The target was the transcription factor Pcc1 from Methanomicrobiales: MRHEALFRFRSAHAEPLFHAVCPEMEGECNPRSKATCLLEPPDTLILAVHAADIAALRASLNMWLRLILVAEEMQELLNNQETIQ

The starting binder was this nanobody, numbered sequentially along the chain: DVQLVESGGGLVQAGGSLRVSCAASGRTDDIFLMGWFRQAPGKEREFVAAILWLDGTTYYADSVKGRFTISRDSAKNTVYLQMNSLKPEDTAVYYCAASVRPSVPSYDAEGEYNYWGQGTQVTVSS

Predicted structure:
């Protein structure tokens, strides 16, 4: 595939983010894009996306970045549950 | 269906240098990670170095940091391991490995690598 992007997410939650998001890449059915990810201990998640064209790249990035954002927000909520009274 | 062929092994004196190469052929489009492992006689195979194919990011075992350099030539689908300041304990069969898995939790775990070469012997004499 002719278009590629690589993102590094530095987060204290990198390992749970990996487990929340990256297994879905095993079932990816999109013929125009492919996502891969790597956990770089202790604090970094790598996302790589390969796509046939720019539109496919944008669509794939939008989807995976949204999933990572949601997963990170959930981890932050779990960690900050005590201070709101 | 990826074939990996190592070359460049041999005998070298302690303190010397050697470069080993690994050429990939076949279905190479899906290679995400390539690396080197080594196995000394009577020991388990251990991680040496890996390179992320997309951007060239490198990873090293602590025992080889500062002495070994992994690199690539993406036009030739070839990865190299430059080994400097060699020690007798570096004596091993060096194996090239490639991963095509979409999610890799541990770049240093041999189970994450789908394809393996036959190995090349590196011998470091005192």
């Amino acid at each position: 595939m002719r278009h590629e992007a690589l993102f590094r997410f530095r987060s204290a939650h990198a390992e749970p983010l990996f487990h929340a998001v990256c297994p879905e890449m095993e079932g990816e059915c999109n013929p125009r894009s492919k996502a891969t990810c790597l956990l770089e201990p202790p604090d970094t998640l790598i996302l790589a996306v390969h796509a046939a064209d720019i539109a496919a790249l944008r669509a794939s990035l939008n989807m995976w970045l949204r999933l990572i954002l949601v997963a990170e927000e959930m981890q932050e909520l779990l960690n900050n549950q005590e201070t709101i009274q | 269906d990826v074939q990996l062929v190592e070359s460049g092994g041999g005998l070298v004196q302690a303190g010397g240098s050697l470069r080993v190469s690994c050429a990939a052929s076949g279905r190479t489009d899906d290679i995400f990670l390539m690396g080197w492992f080594r196995q000394a006689p009577g020991k388990e195979r251990e991680f040496v170095a890996a390179i992320l194919w997309l951007d060239g990011t490198t990873y090293y075992a602590d025992s080889v940091k500062g002495r070994f350099t992994i690199s690539r030539d993406s036009a030739k689908n070839t990865v190299y391991l430059q080994m400097n300041s060699l020690k007798p304990e570096d004596t091993a069969v060096y194996y090239c490995a490639a991963s095509v898995r979409p999610s890799v939790p541990s770049y240093d775990a041999e189970g994450e690598y789908n394809y393996w070469g036959q190995g090349t012997q590196v011998t470091v004499s005192s």

All structures and binding effects described here were predicted by computation, and none was measured.

The first trial, D30H+S103A, made no appreciable difference in silico. In the binder's CDR1, D30 had formed a salt bridge with the target's K34, which histidine only grazed. In CDR3, alanine gave up the serine's hydrogen bond to the target's E26 but still rested against F18 and C22. Neither polar contact seemed essential, and the starting design remained the parent.

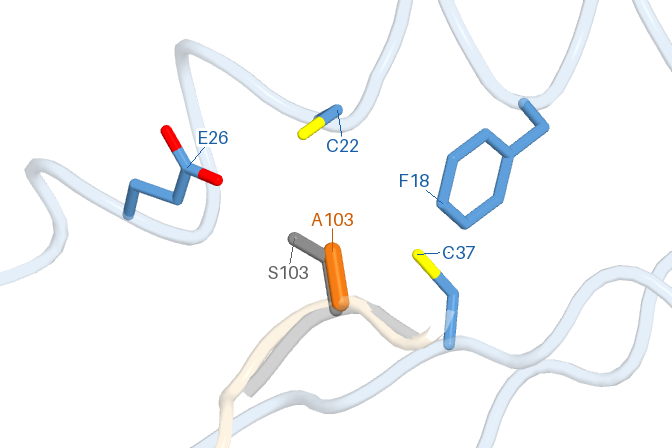
S103A near the target's F18, C22, E26 and C37, with the old side chain in gray, the new one in orange and target residues in blue. The close-ups each come from a single predicted structure, whose polar contacts are dashed; a bond that most other predictions lack is treated as absent in the text.

Trial 2, D29W+D30H+R101G+S103A, was predicted to stabilize the complex. D29 had made no lasting contact, whereas the broad tryptophan ring lay against the target's H50. Glycine replaced a CDR3 arginine that had only brushed the target's E26 and T36. The binder's F32 also reached A48, and its V100 backbone gained a hydrogen bond to K34. Since the other two changes had been neutral as a pair, D29W, R101G or both probably made the difference. This design became the parent.

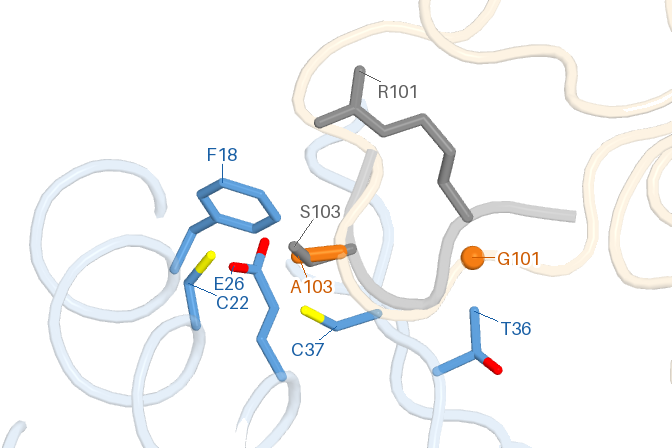
S103A and R101G with the target's F18, C22, E26, T36 and C37.

Trial 3, H30Y+V100A+V104P+Y107V, gave a large predicted loss, with no reliable binding pose. The binder's V104 had packed on the target's L38 and formed backbone hydrogen bonds with C37 and L39, much as neighboring β-strands do. Proline has no backbone NH to donate, which made V104P a natural suspect, although the other changes could have contributed.

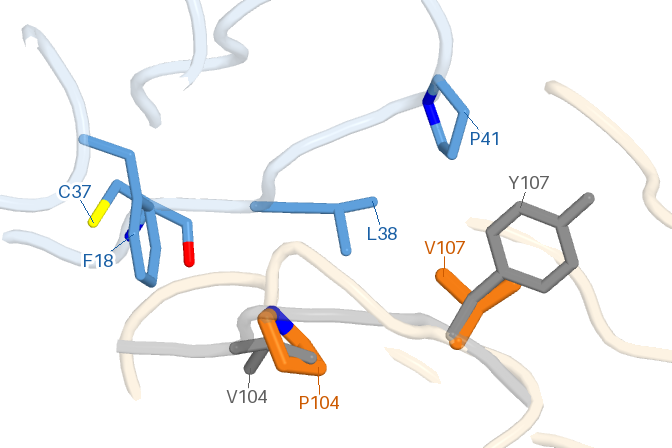
V104P and Y107V laid onto the parent's pose, near the target's F18, C37, L38 and P41.

W29S+L54Y, in trial 4, underperformed by a wide margin in silico. Serine lost the tryptophan's contact with the target's H50. In CDR2, L54 had rested on the target's E4 and L6, but tyrosine lay on A48 and H50 instead and hydrogen-bonded to the histidine. That bond, even with new packing of the binder's D55 on L6, apparently did not make up for what was lost.

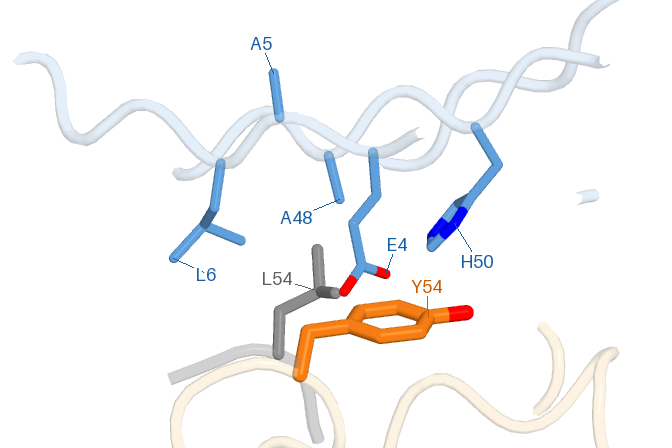
L54Y among the target's E4, A5, L6, A48 and H50.

In trial 5, V100T+P105W was predicted to destabilize the complex. Threonine kept the backbone hydrogen bond to the target's K34. Tryptophan extended the proline's contact with F18 to H19 and C22 on the same target helix, so the contacts did not explain the loss. Proline's rigidity may have helped to shape CDR3.

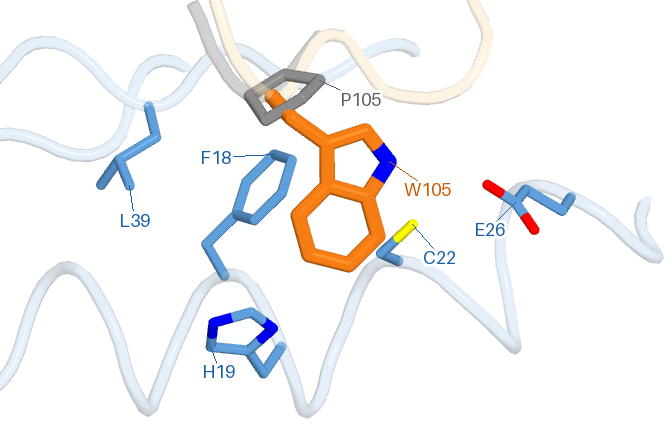
P105W beside the target's F18, H19, C22, E26 and L39.

Trial 6 combined L52T+D55N and was predicted to destabilize the complex severely, leaving its arrangement uncertain. In the parent's CDR2, L52 had sat on the target's hydrophobic L6 and I46, while D55 formed a salt bridge with R8. Threonine is shorter and more polar than leucine, and asparagine is uncharged, so both interactions may have suffered.

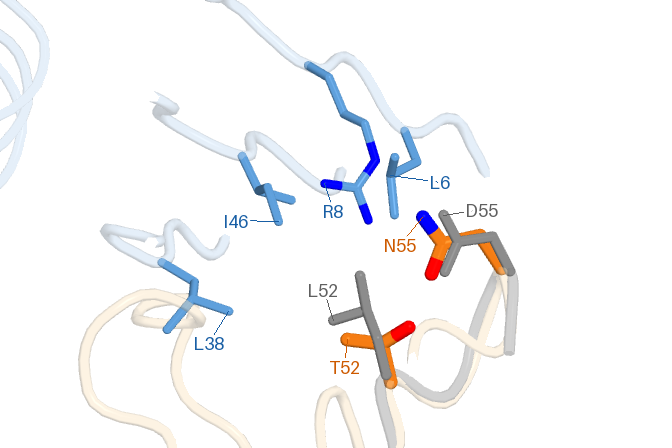
L52T and D55N placed on the parent's pose, with the target's L6, R8, L38 and I46.

A large predicted loss followed L33Y+Y107F in trial 7, and no dependable pose emerged. The binder's L33 had only skimmed the target's L38, and Y107 had lightly touched L38 and P41. Such faint contacts offered little explanation, though a tyrosine at the end of CDR1 might have crowded the neighboring loops.

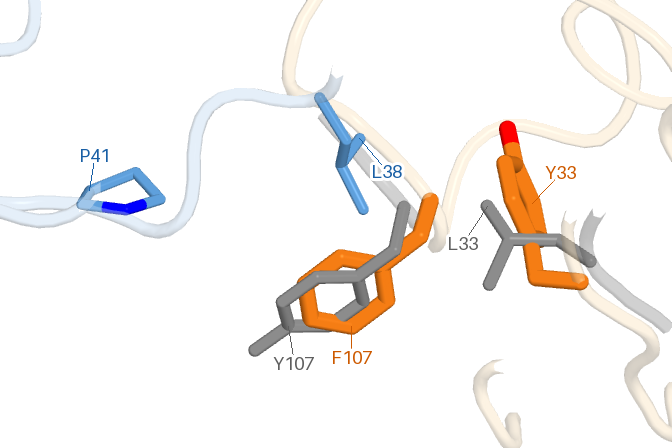
Y107F and L33Y near the target's L38 and P41.

Trial 8, Y59F+S106G, heavily underperformed in silico and could not be placed reliably on the target. The binder's Y59 had packed against the target's L38 and E40 and hydrogen-bonded to E40. Phenylalanine keeps the ring but lacks the hydroxyl for that bond. S106 had made little contact, but glycine there could have loosened CDR3, so either change might have been responsible.

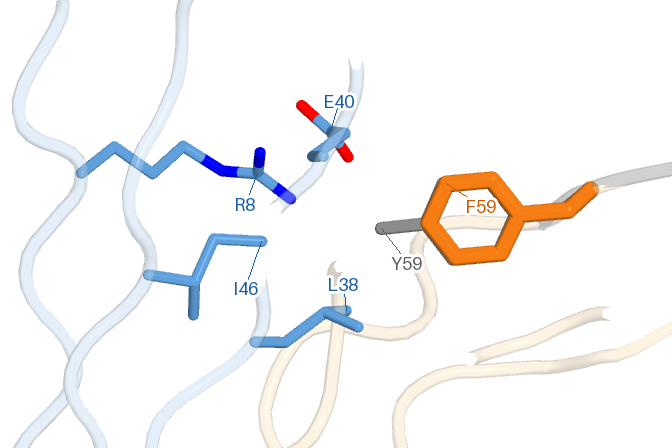
Y59F superimposed on the parent's pose, with the target's R8, L38, E40 and I46.

For D55Y+V100D in trial 9, the predicted loss was large, and the binder found no well-defined position. Tyrosine could not reproduce the D55 salt bridge with the target's R8, the same pairing removed in trial 6. V100 had bonded to K34 through its backbone, which aspartate could do in principle, but the added charge may have disturbed the loop.

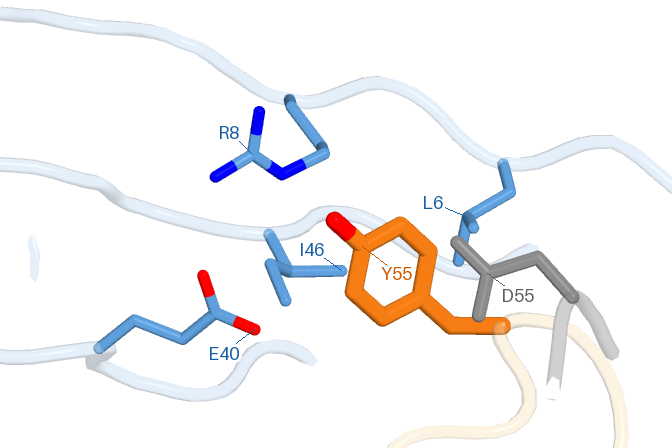
D55Y near the target's L6, R8, E40 and I46.

Trial 10, L33Y+Y107W, was predicted to destabilize the complex greatly, again without a trustworthy pose. Both original residues had only grazed the target around L38. With position 107 made smaller in trial 7 and larger here, the shared L33Y was the simplest explanation, although the binder may also have needed tyrosine at 107.

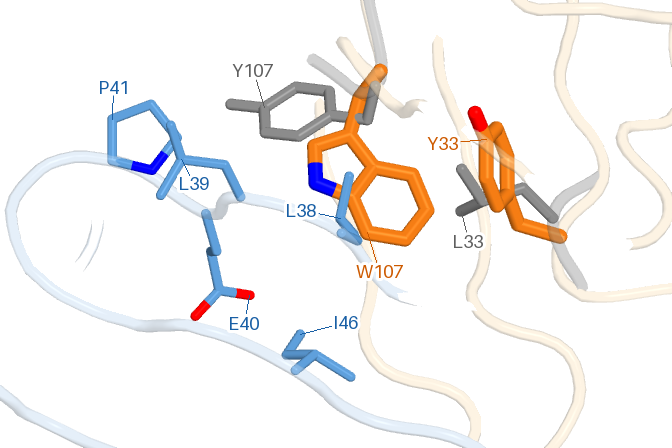
Y107W and L33Y laid onto the parent's pose, by the target's L38, L39, E40, P41 and I46.

V100I+P102D brought a steep predicted loss in trial 11, with the binding mode unresolved. The binder's P102 had nestled against the target's M25 and E26 while its backbone hydrogen-bonded to C37. Aspartate would put a negative charge beside E26 and remove the ring that restrained the loop. That seemed a likelier cause than the conservative V100I, though the two were not separated.

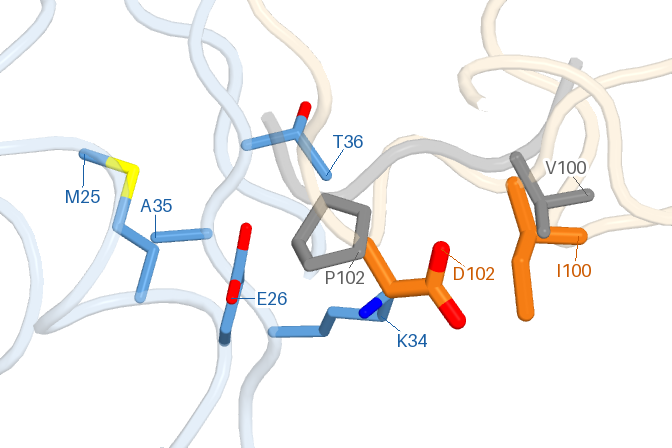
P102D and V100I with the target's M25, E26, K34, A35 and T36.

In trial 12, T57Y+V104Y fell far short of the parent in silico and yielded no convincing pose. The binder's small T57 had hydrogen-bonded to the target's R8, and V104 had lain on L38 while pairing with the target's backbone. Both interactions work at close range, and a bulky tyrosine at either position may have held the partners apart.

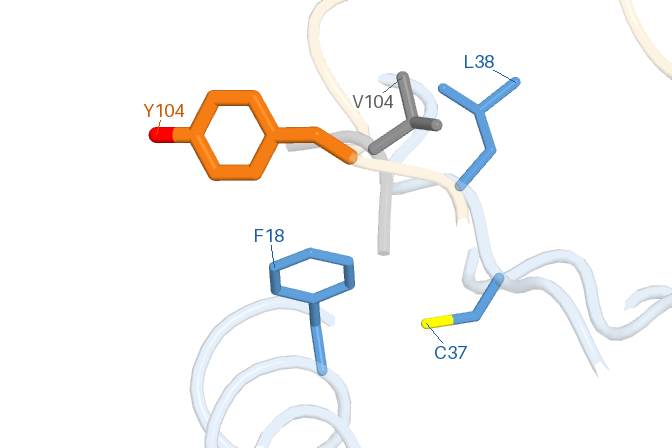
V104Y placed on the parent's pose, beside the target's F18, C37 and L38.

Trial 13, W29D+V100K+V104A+P105V, underperformed in silico. Aspartate at 29 lost the contact with the target's H50, although the binder's H30 now packed there, and K100 kept the backbone bond to K34. Alanine at 104 lost both the packing on L38 and the backbone bonds to C37 and L39, and V105 only brushed F18. The weakened CDR3 contacts plausibly contributed, and they suggested that even backbone pairing depended on suitable side chains.

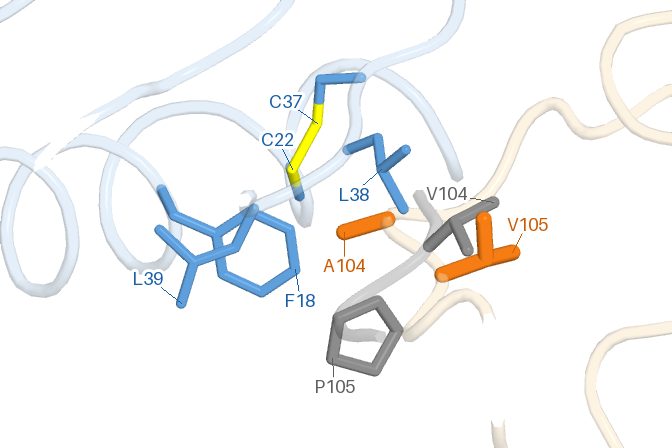
V104A and P105V with the target's F18, C22, C37, L38 and L39.

T58P+V100F, in trial 14, produced a predicted gain. Neither threonine nor proline at 58 made steady contact with the target, and F100 kept the valine's backbone bond to K34. The only new contact was the binder's D55 packing on the target's L6, which had also appeared in losing trials. The benefit may instead have come from a stiffer CDR2 or better packing within the binder. Both changes were carried into the new parent.

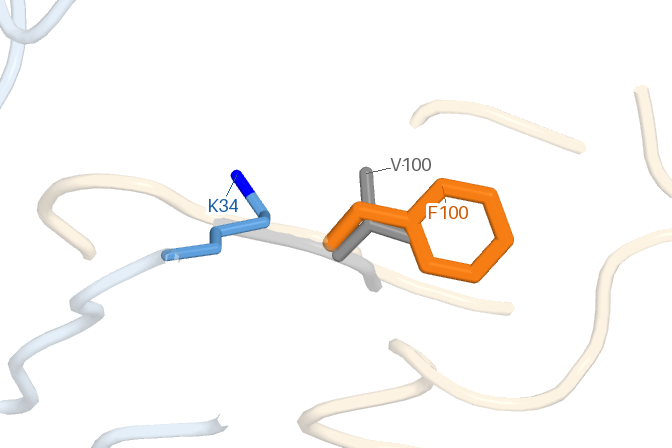
V100F near the target's K34.

Trial 15, L54M+F100Q, left predicted stability about where it was. Flexible methionine kept the leucine's contacts with the target's E4 and L6 and spread to A5, A48 and H50. Glutamine at 100 lost the backbone bond to K34. The effects may have cancelled, or both may have been small, and the parent was retained.

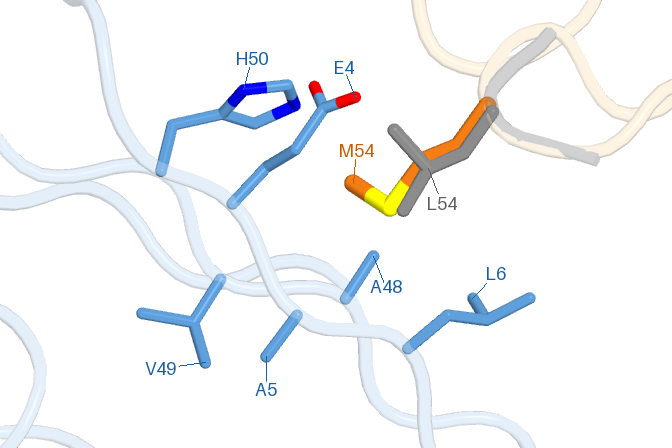
L54M among the target's E4, A5, L6, A48, V49 and H50.

With F32L+E112D, trial 16 outperformed the parent in silico. In CDR1, F32 had covered the target's T36, C37, L38 and A48, while leucine packed on T36 alone. Position 112 had no steady target contact before or after. The binder's H30 and L54 now packed on the target's H50, and F100 lost its backbone bond to K34. A smaller residue at 32 may have let the loops settle around H50, though E112D could also have helped. This variant took over as the parent.

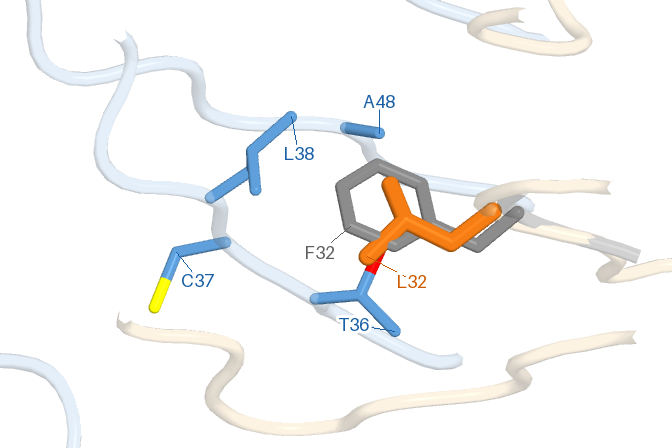
F32L against the target's T36, C37, L38 and A48.

Trial 17, A103I+S106N, was predicted to destabilize the complex sharply, and no credible pose remained. The binder's A103 had fitted against F18 and C22 on the target's helix. Serine and alanine had both been accommodated there, so branched isoleucine was perhaps too large. S106 had only grazed the target's L38, but asparagine could have altered the loop's shape.

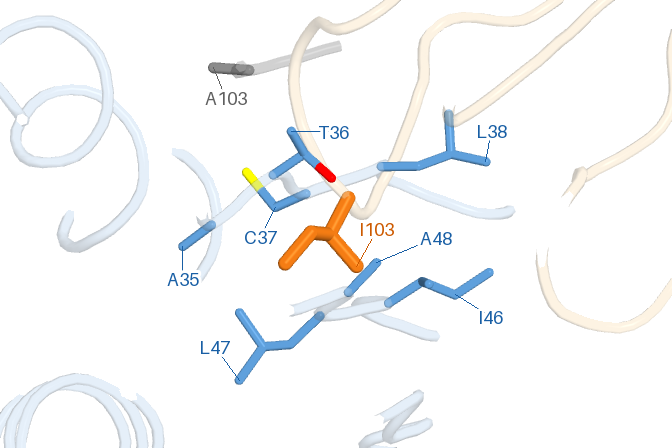
A103I laid onto the parent's pose, with the target's T36, C37, L38, I46 and A48.

The outcome of G101P+V104A in trial 18 was a large predicted loss, with the binder's placement uncertain. G101 had made no lasting target contact, but proline just before P102 would tightly restrict the CDR3 backbone. V104A shortened the side chain that rested on the target's L38. It had still allowed a pose in trial 13, in a different background, so the proline may have added to the damage.

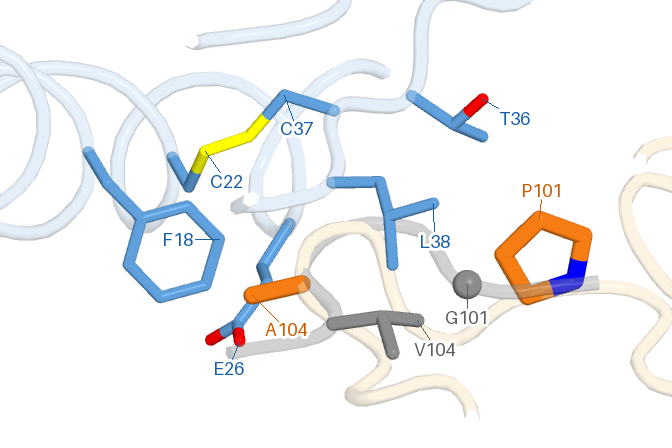
V104A and G101P near the target's F18, C22, E26, T36, C37 and L38.

Trial 19, P105T+S106F, underperformed in silico. Threonine still packed on the target's F18, and phenylalanine lost only the serine's faint touch on L38. The contacts explained little, but every variant that replaced P105 had lost ground, consistent with a role for proline in shaping the loop.

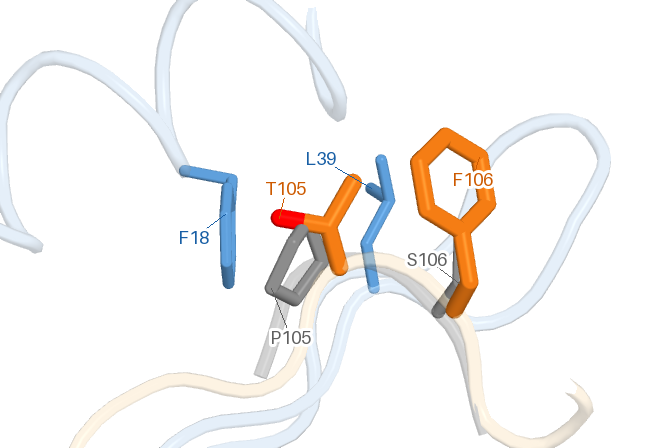
P105T and S106F near the target's F18 and L39.

The best design came from trial 16 and far outperformed the start in silico, with a confidently predicted interface. It carried D29W+D30H+F32L+T58P+V100F+R101G+S103A+E112D: DVQLVESGGGLVQAGGSLRVSCAASGRTWHILLMGWFRQAPGKEREFVAAILWLDGTPYYADSVKGRFTISRDSAKNTVYLQMNSLKPEDTAVYYCAASFGPAVPSYDAEGDYNYWGQGTQVTVSS

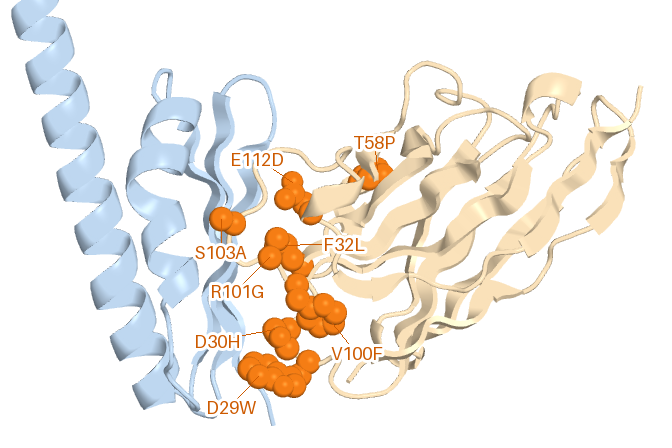
The final complex, with the target in pale blue, the binder in pale orange and side chains that differ from the start as orange spheres.

Because changes always came in groups, preferences at single positions remained inferences. Against Pcc1, the predictions favored a compact CDR3 tip whose backbone paired with the target's C37 and L39. That meant proline at binder position 102 against M25 and E26, a small residue at 103 against F18 and C22, valine at 104 on L38, and proline at 105 on F18.

In CDR2, they favored aliphatic side chains at 52 and 54 over the target's L6, I46 and E4, aspartate at 55 and threonine at 57 for R8, and tyrosine at 59 for E40. In CDR1, the best design set W29 against the target's R2, K34 and H50, with H30 alongside and leucines at 32 and 33 on T36 and L38. Its Y107 rested on the target's P41.

The predictions argued against bulk at binder positions 33, 103 and 104, proline at 101 or 104, a negative charge at 102, and removing the polar partners of the target's R8 and E40. The starting salt bridge to K34 and hydrogen bond to E26 appeared dispensable, and broader contact alone did not reliably bring a predicted gain.